The binder covered a two-part surface on a Sphingobacterium response regulator receiver protein: a hydrophobic patch formed by helices and an adjoining loop, and beside it a polar site where aspartates clustered with an asparagine and a lysine. All structures here were computed, and every verdict on binding is a prediction from the modelled interface, not a measurement.

Target: MKKIFLADDNDGILDMLRIVLEGEGFEVIVPEYPEDILNWPGELPNLIVLDVWMSGADGRNICKQLKSTQQTKGIPILLMSANNDIEQMAKEAGADECIAKPFEISDFLEKCAMLLA

Starting minibinder, 80 residues: RERRTLTADVLEVSEEAPGIFRVEITVDVDGEPQPVQAWILNNRLPTDFDDYSVSGTEVDAGVDPRDLVGRTITIEAEVR

The two are predicted to dock like this:
Amino acid sequence: MKKIFLADDNDGILDMLRIVLEGEGFEVIVPEYPEDILNWPGELPNLIVLDVWMSGADGRNICKQLKSTQQTKGIPILLMSANNDIEQMAKEAGADECIAKPFEISDFLEKCAMLLA
Amino acid sequence: RERRTLTADVLEVSEEAPGIFRVEITVDVDGEPQPVQAWILNNRLPTDFDDYSVSGTEVDAGVDPRDLVGRTITIEAEVR
Repeated sequence: MKKIFLADDNDGILDMLRIVLEGEGFEVIVPEYPEDILNWPGELPNLIVLDVWMSGADGRNICKQLKSTQQTKGIPILLMSANNDIEQMAKEAGADECIAKPFEISDFLEKCAMLLA
Repeated sequence: RERRTLTADVLEVSEEAPGIFRVEITVDVDGEPQPVQAWILNNRLPTDFDDYSVSGTEVDAGVDPRDLVGRTITIEAEVR
């Protein structure tokens, strides 16, 4: 079973995405804190999905740290944001893909499937 | 966080997945209409747009989301 780490501080969007991903057969990990992925105490996820702007955390900075760390640099990262320049942010952070909010669920799932392939 | 109550006109609703609806709304922000895509799940309407986050807005539990088309709703937004 593929594991997806999911962090977003909009509880409604978080709940929706968790339900959608679980419906596709993925195990979804929702951390207490987004930065918990930086020192994860167990089996690493196969995909990391991060919102850019989270209370107390910046998904871009987490992405940069993951990509600079040998143990996690190979894990694909999808950044999400409501900001119009998400593609530039994702490029600068080293993310493998990005998606602008709002998005179609089918587009989100397609990007996740591509990154997990 | 700063909170605002905004009004929105519901233009389109379609079911994207079982029990999850994509919703096209026009949000009135200080007299300026702004097109926004949102979702409806479990009688709540989440979306993020501009500097706003909407996670806690309830929609009528007794109404099929598709029947909201043409109605004006109230959304509760927080500034990110």

The binder's strands laid I20, W39 and L41 across target I13, M16, I19, F103 and I105. At the polar site, binder D48 paired with target K101, and several binder residues surrounded target N10. Each mutant was made from, and compared with, the best design so far, called the parent.

The first mutant combined R22P and D48E. R22 had formed a salt bridge with target E104, while D48 had engaged target N10, I13 and K101. The pair was predicted to destabilize the complex severely, and no reliable pose emerged. Proline may have disrupted the second strand, or glutamate may have been too long for its site.

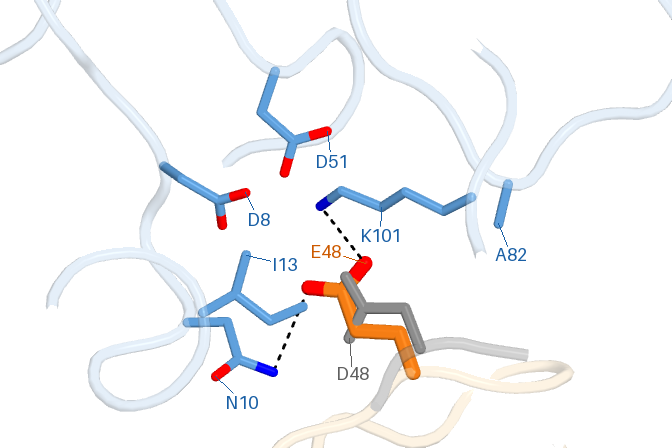
D48E near target D8, N10, I13, D51 and K101, with the old side chain gray, the new one orange and target residues blue. Each close-up shows one of several predicted models, with close polar atoms joined by dashes; the text goes by what most predictions agree on, which may be fewer bonds.

R1H and W39M changed an arginine paired with target D9 and a tryptophan lying on target I13, M16 and F103. This was a far poorer predicted binder, with no trustworthy placement. Losing the broad indole ring is a plausible cause, though neither edit was tested alone.

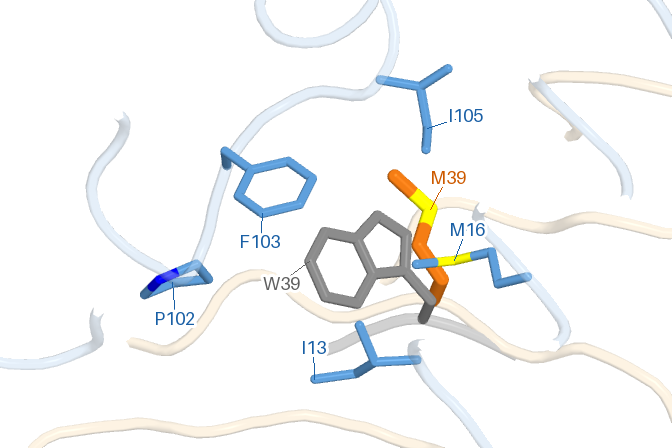
W39M beside target I13, M16, P102, F103 and I105.

Next came E16M, at a glutamate hydrogen-bonded to the backbone of target I105, and D48L, at the partner of target K101. The mutant underperformed badly in silico and could not be positioned with confidence. Leucine cannot make aspartate's polar bonds, which may have contributed.

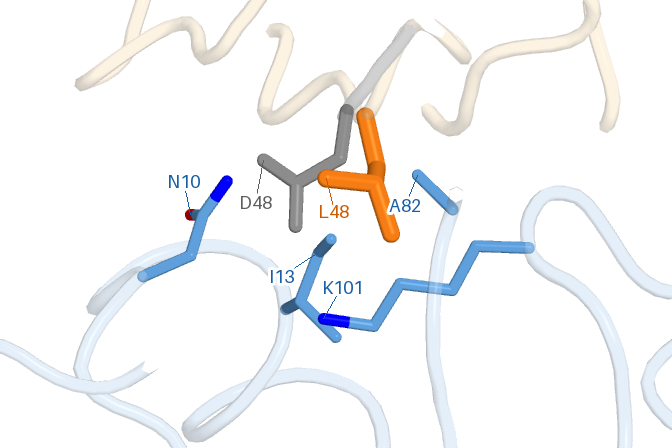
D48L, laid onto the parent's pose, with target N10, I13, A82 and K101.

Q34R and Q37I both lay on the third strand, where Q34 had no stable contact and Q37 rested on target P102. The modelled interaction got stronger, and this mutant became the parent. R34 found no steady partner, I37 stayed on P102, and binder W39 reached target I105. Isoleucine probably suited the nonpolar proline ring, although R34's charge could also have mattered.

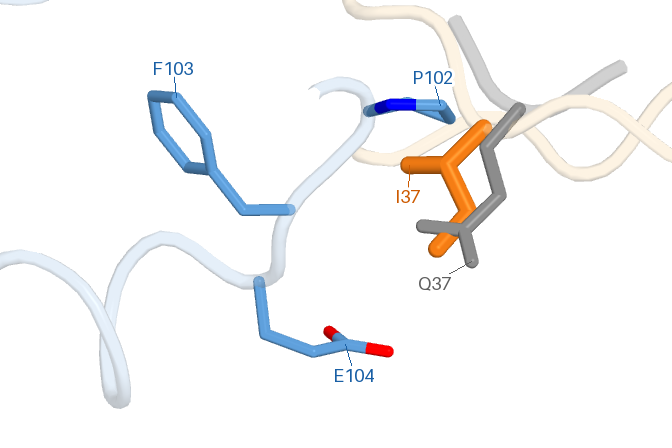
Q37I against target P102, F103 and E104.

P46I altered a proline sitting on target G12 and I13, and D50E a loop residue grazing target A82 and N83. Together they were predicted to improve binding and were carried forward. Both positions kept their partners, while binder S55 gained a backbone hydrogen bond with target G12 and binder W39 left target I105. Replacing proline may have let the backbone settle against the helix, but that edit was not isolated.

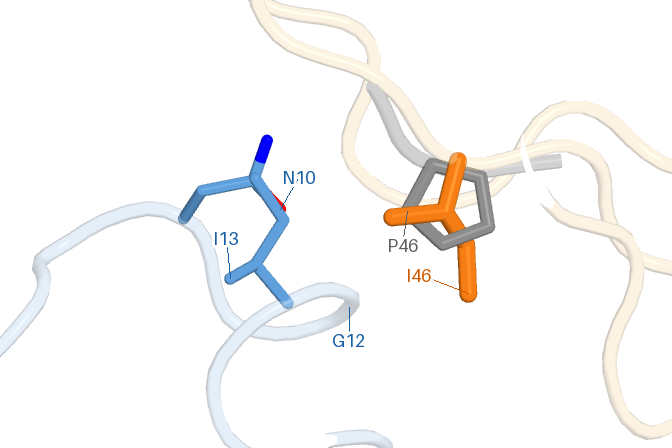
P46I with target N10, G12 and I13.

I37V trimmed the side chain on target P102, and T47S trimmed a residue whose backbone bonded to target N10. Predicted binding was essentially unchanged, so the parent stayed. Both contacts survived, which may explain the tolerance, although binder R22 lost its salt bridge to target E104.

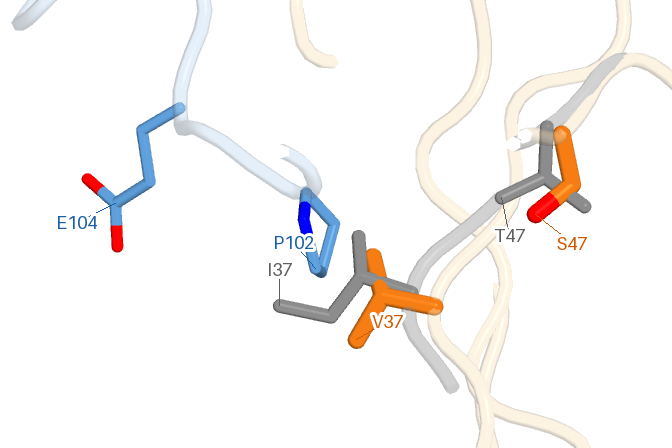
T47S and I37V, shown with target P102 and E104.

I46R put a long, charged side chain where isoleucine had covered target G12 and I13. It ran level with the parent in silico and was not kept. Arginine retained both contacts and hydrogen-bonded to the G12 backbone, its aliphatic stem apparently standing in for isoleucine.

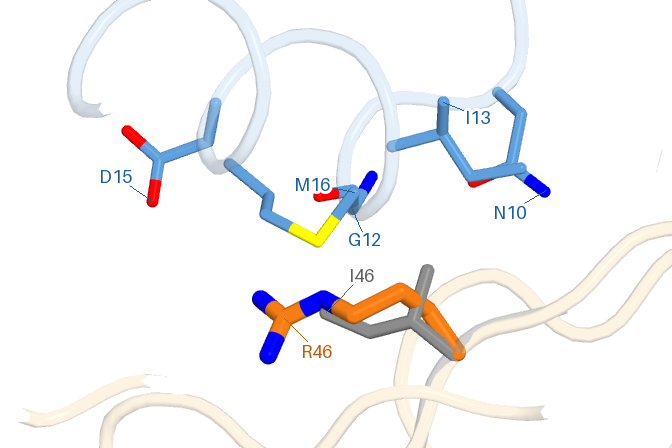
I46R among target N10, G12, I13, D15 and M16.

F49I replaced a ring that only brushed target A82. This single edit was predicted to impair binding greatly. I49 had no persistent contact, binder D48 no longer lay against target N10, and binder S55 lost its bond to target G12. The small direct contact cannot explain so large an effect; perhaps F49 supported the surrounding binder structure.

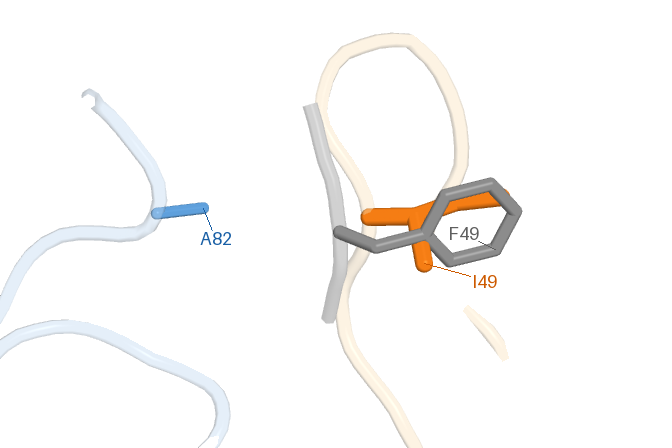
F49I next to target A82.

W39Y came with V54Y. The tryptophan then covered target M16, P102 and F103, and the valine's backbone bonded to target N10. The modelled interaction became much weaker. Y54 kept its bond, while Y39 touched target M16 and I105 and hydrogen-bonded to the F103 and I105 backbones. Binder E16 lost I105. The new polar bonds may have been poor compensation for the indole's coverage, though V54Y could share the blame.

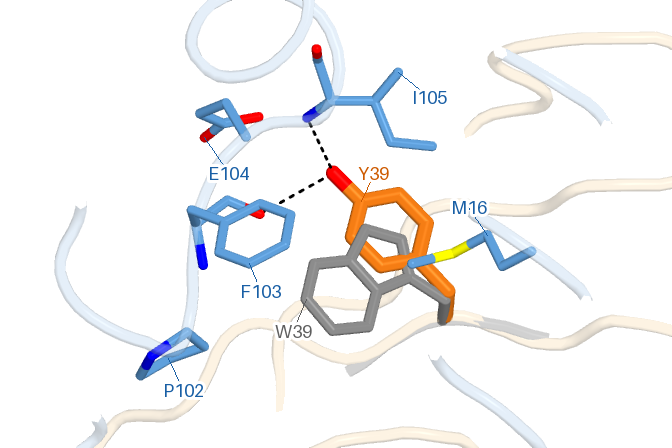
W39Y with target M16, P102, F103, E104 and I105.

R22K and F49V changed the partner of target E104 and the ring near target A82. The result was a poorer predicted binder. K22 preserved the salt bridge and V49 met target P102, but binder T47 and D48 lost their hydrogen bonds to target N10. Given the F49I result, valine seemed the likelier cause.

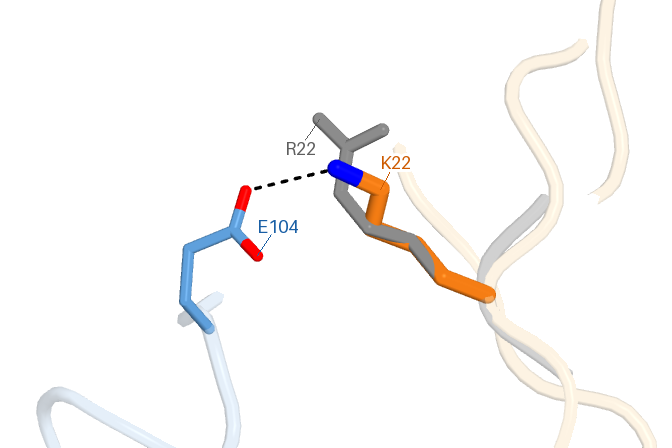
R22K facing target E104.

On the second strand, I20Y enlarged a residue touching target M16 and I105, and R22Q removed the charge opposite target E104. The mutant underperformed by a wide margin in silico. Y20 lay on target M16 and V20, Q22 made only glancing contacts, and binder E16 let go of target I105. Loosening around both E104 and I105 may have been responsible.

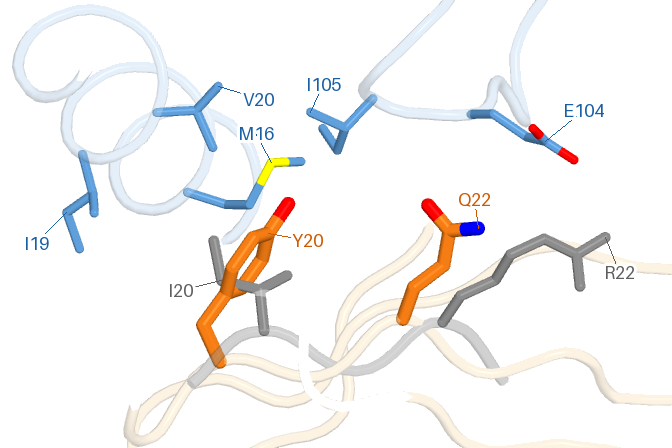
I20Y and R22Q with target M16, I19, V20, E104 and I105.

E16M returned, now with L41D. E16 had bonded to target I105 while sitting near the like-charged target E104, and L41 had covered target M16 and I19. The edits were predicted to destabilize the complex strongly. The new methionine still touched I105, but D41 gave up its hydrophobic contacts and faced target D15. That lost packing and the charge repulsion were the likeliest reasons.

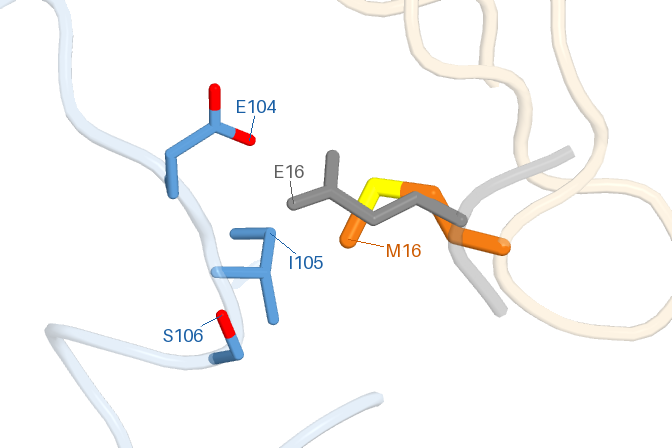
E16M near target E104, I105 and S106.

I20F alone placed a ring where isoleucine had met target M16 and I105. Computed binding hardly moved, and the parent was retained. F20 kept both contacts and added target V20, while binder E16 lost target I105, so gains and losses may have cancelled.

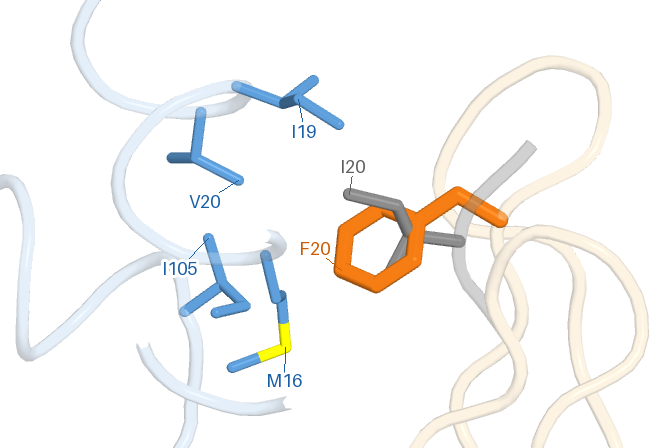
I20F against target M16, I19, V20 and I105.

R22Y exchanged the arginine paired with target E104 for a neutral aromatic. The modelled interaction weakened. Tyrosine still lay against E104 but made no salt bridge, suggesting that the positive charge was useful beyond simple contact.

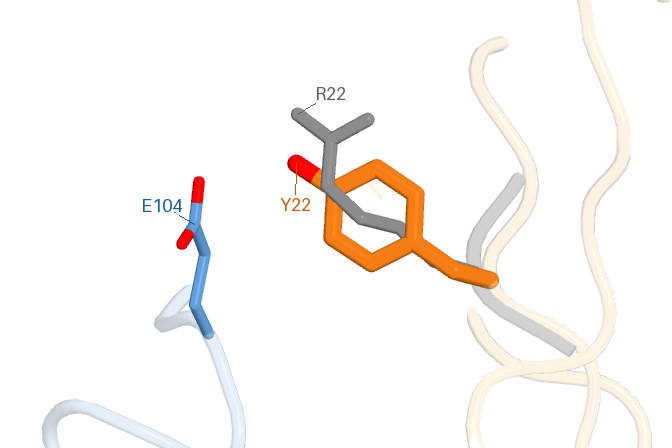
R22Y beside target E104.

F49N put a small amide in place of the ring skimming target A82. It matched the parent in silico and was not adopted. N49 lightly touched target A82, K101 and P102, and binder E50 gained a backbone bond with A82. That may have offset the hydrogen bonds to target N10 lost by binder D48 and S53.

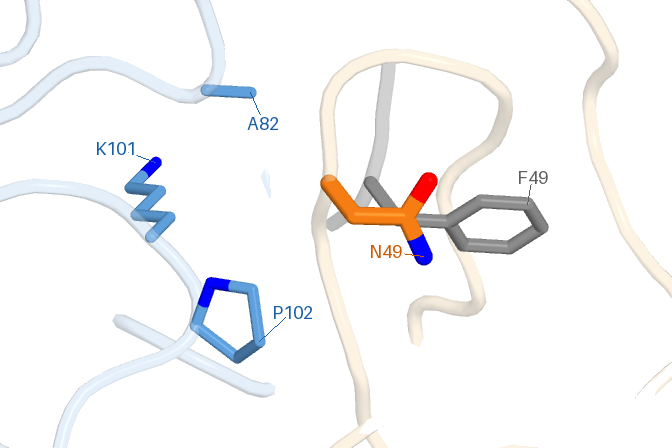
F49N with target A82, K101 and P102.

F49L and E50P changed neighbors that had both grazed target A82, with E50 also near target N83. They were predicted to impair binding. Both new residues stayed marginally on A82, and binder R22 lay less closely against target E104. These contacts explain little; proline may have strained the loop, or leucine may have fitted poorly, as the other aliphatic residues here seemed to.

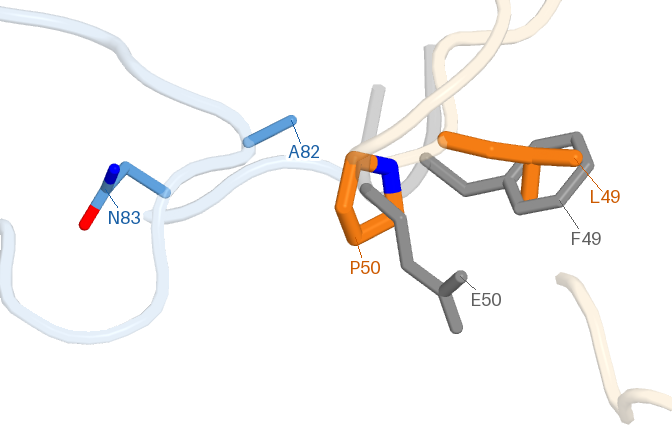
E50P and F49L near target A82 and N83.

E16V removed the glutamate that bonded to the backbone of target I105 and sat close to target E104. The mutant outperformed the parent in silico and replaced it. V16 only skimmed I105, but binder W39 gained that residue and binder L41 reached target D15. Relief of charge repulsion probably outweighed the lost hydrogen bond.

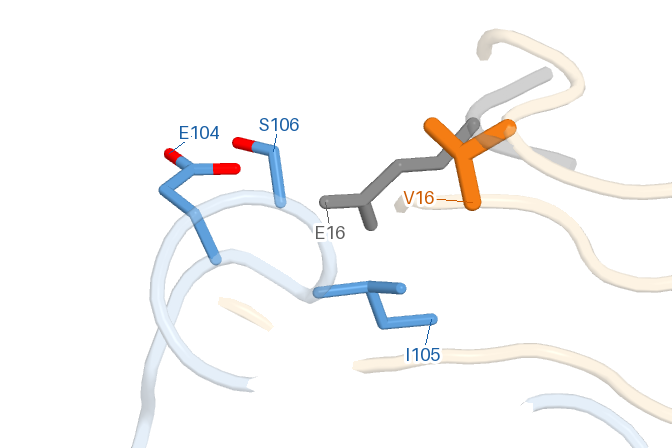
E16V with target E104, I105 and S106.

L41A shortened the leucine spanning target D15, M16 and I19. It gave a poorer predicted binder. Alanine made no lasting contact, presumably being too short to reach the helix, and binder I46 shifted from target I13 to M16.

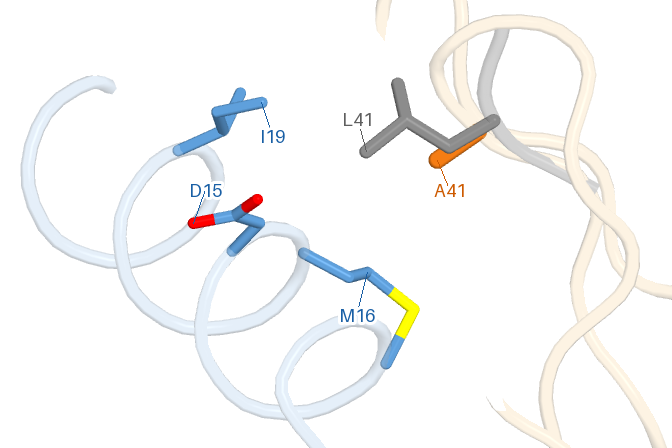
L41A opposite target D15, M16 and I19.

The best design overall was the E16V mutant, which also carried Q34R, Q37I, P46I and D50E. It was a far better predicted binder than the start, with a confidently modelled interface.

Final design: RERRTLTADVLEVSEVAPGIFRVEITVDVDGEPRPVIAWILNNRLITDFEDYSVSGTEVDAGVDPRDLVGRTITIEAEVR

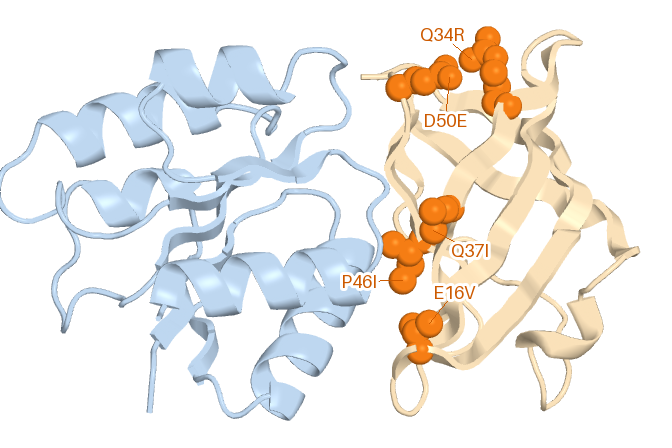
The final complex, with the target pale blue, the binder pale orange and side chains that differ from the start as orange spheres.

The predictions favored a hydrophobic sheet face, with binder W39 over target M16, P102, F103 and I105, leucine at 41 reaching the helix, and isoleucine or phenylalanine at 20. Isoleucine or valine at binder position 37 suited target P102, and isoleucine or arginine at 46 suited target G12 and I13. Around that face, they favored a positive charge at binder 22 for target E104, aspartate at 48 for target K101 and N10, and hydrogen bonds from binder residues 53 to 55 to target N10 and G12.

They also preferred valine to glutamate at binder 16, and phenylalanine or asparagine to aliphatic residues at 49. Acids facing target D15 or E104, a neutral residue at binder 22 and a very short one at 41 were disfavored. So was replacing binder W39 or D48, although that evidence came only from paired edits.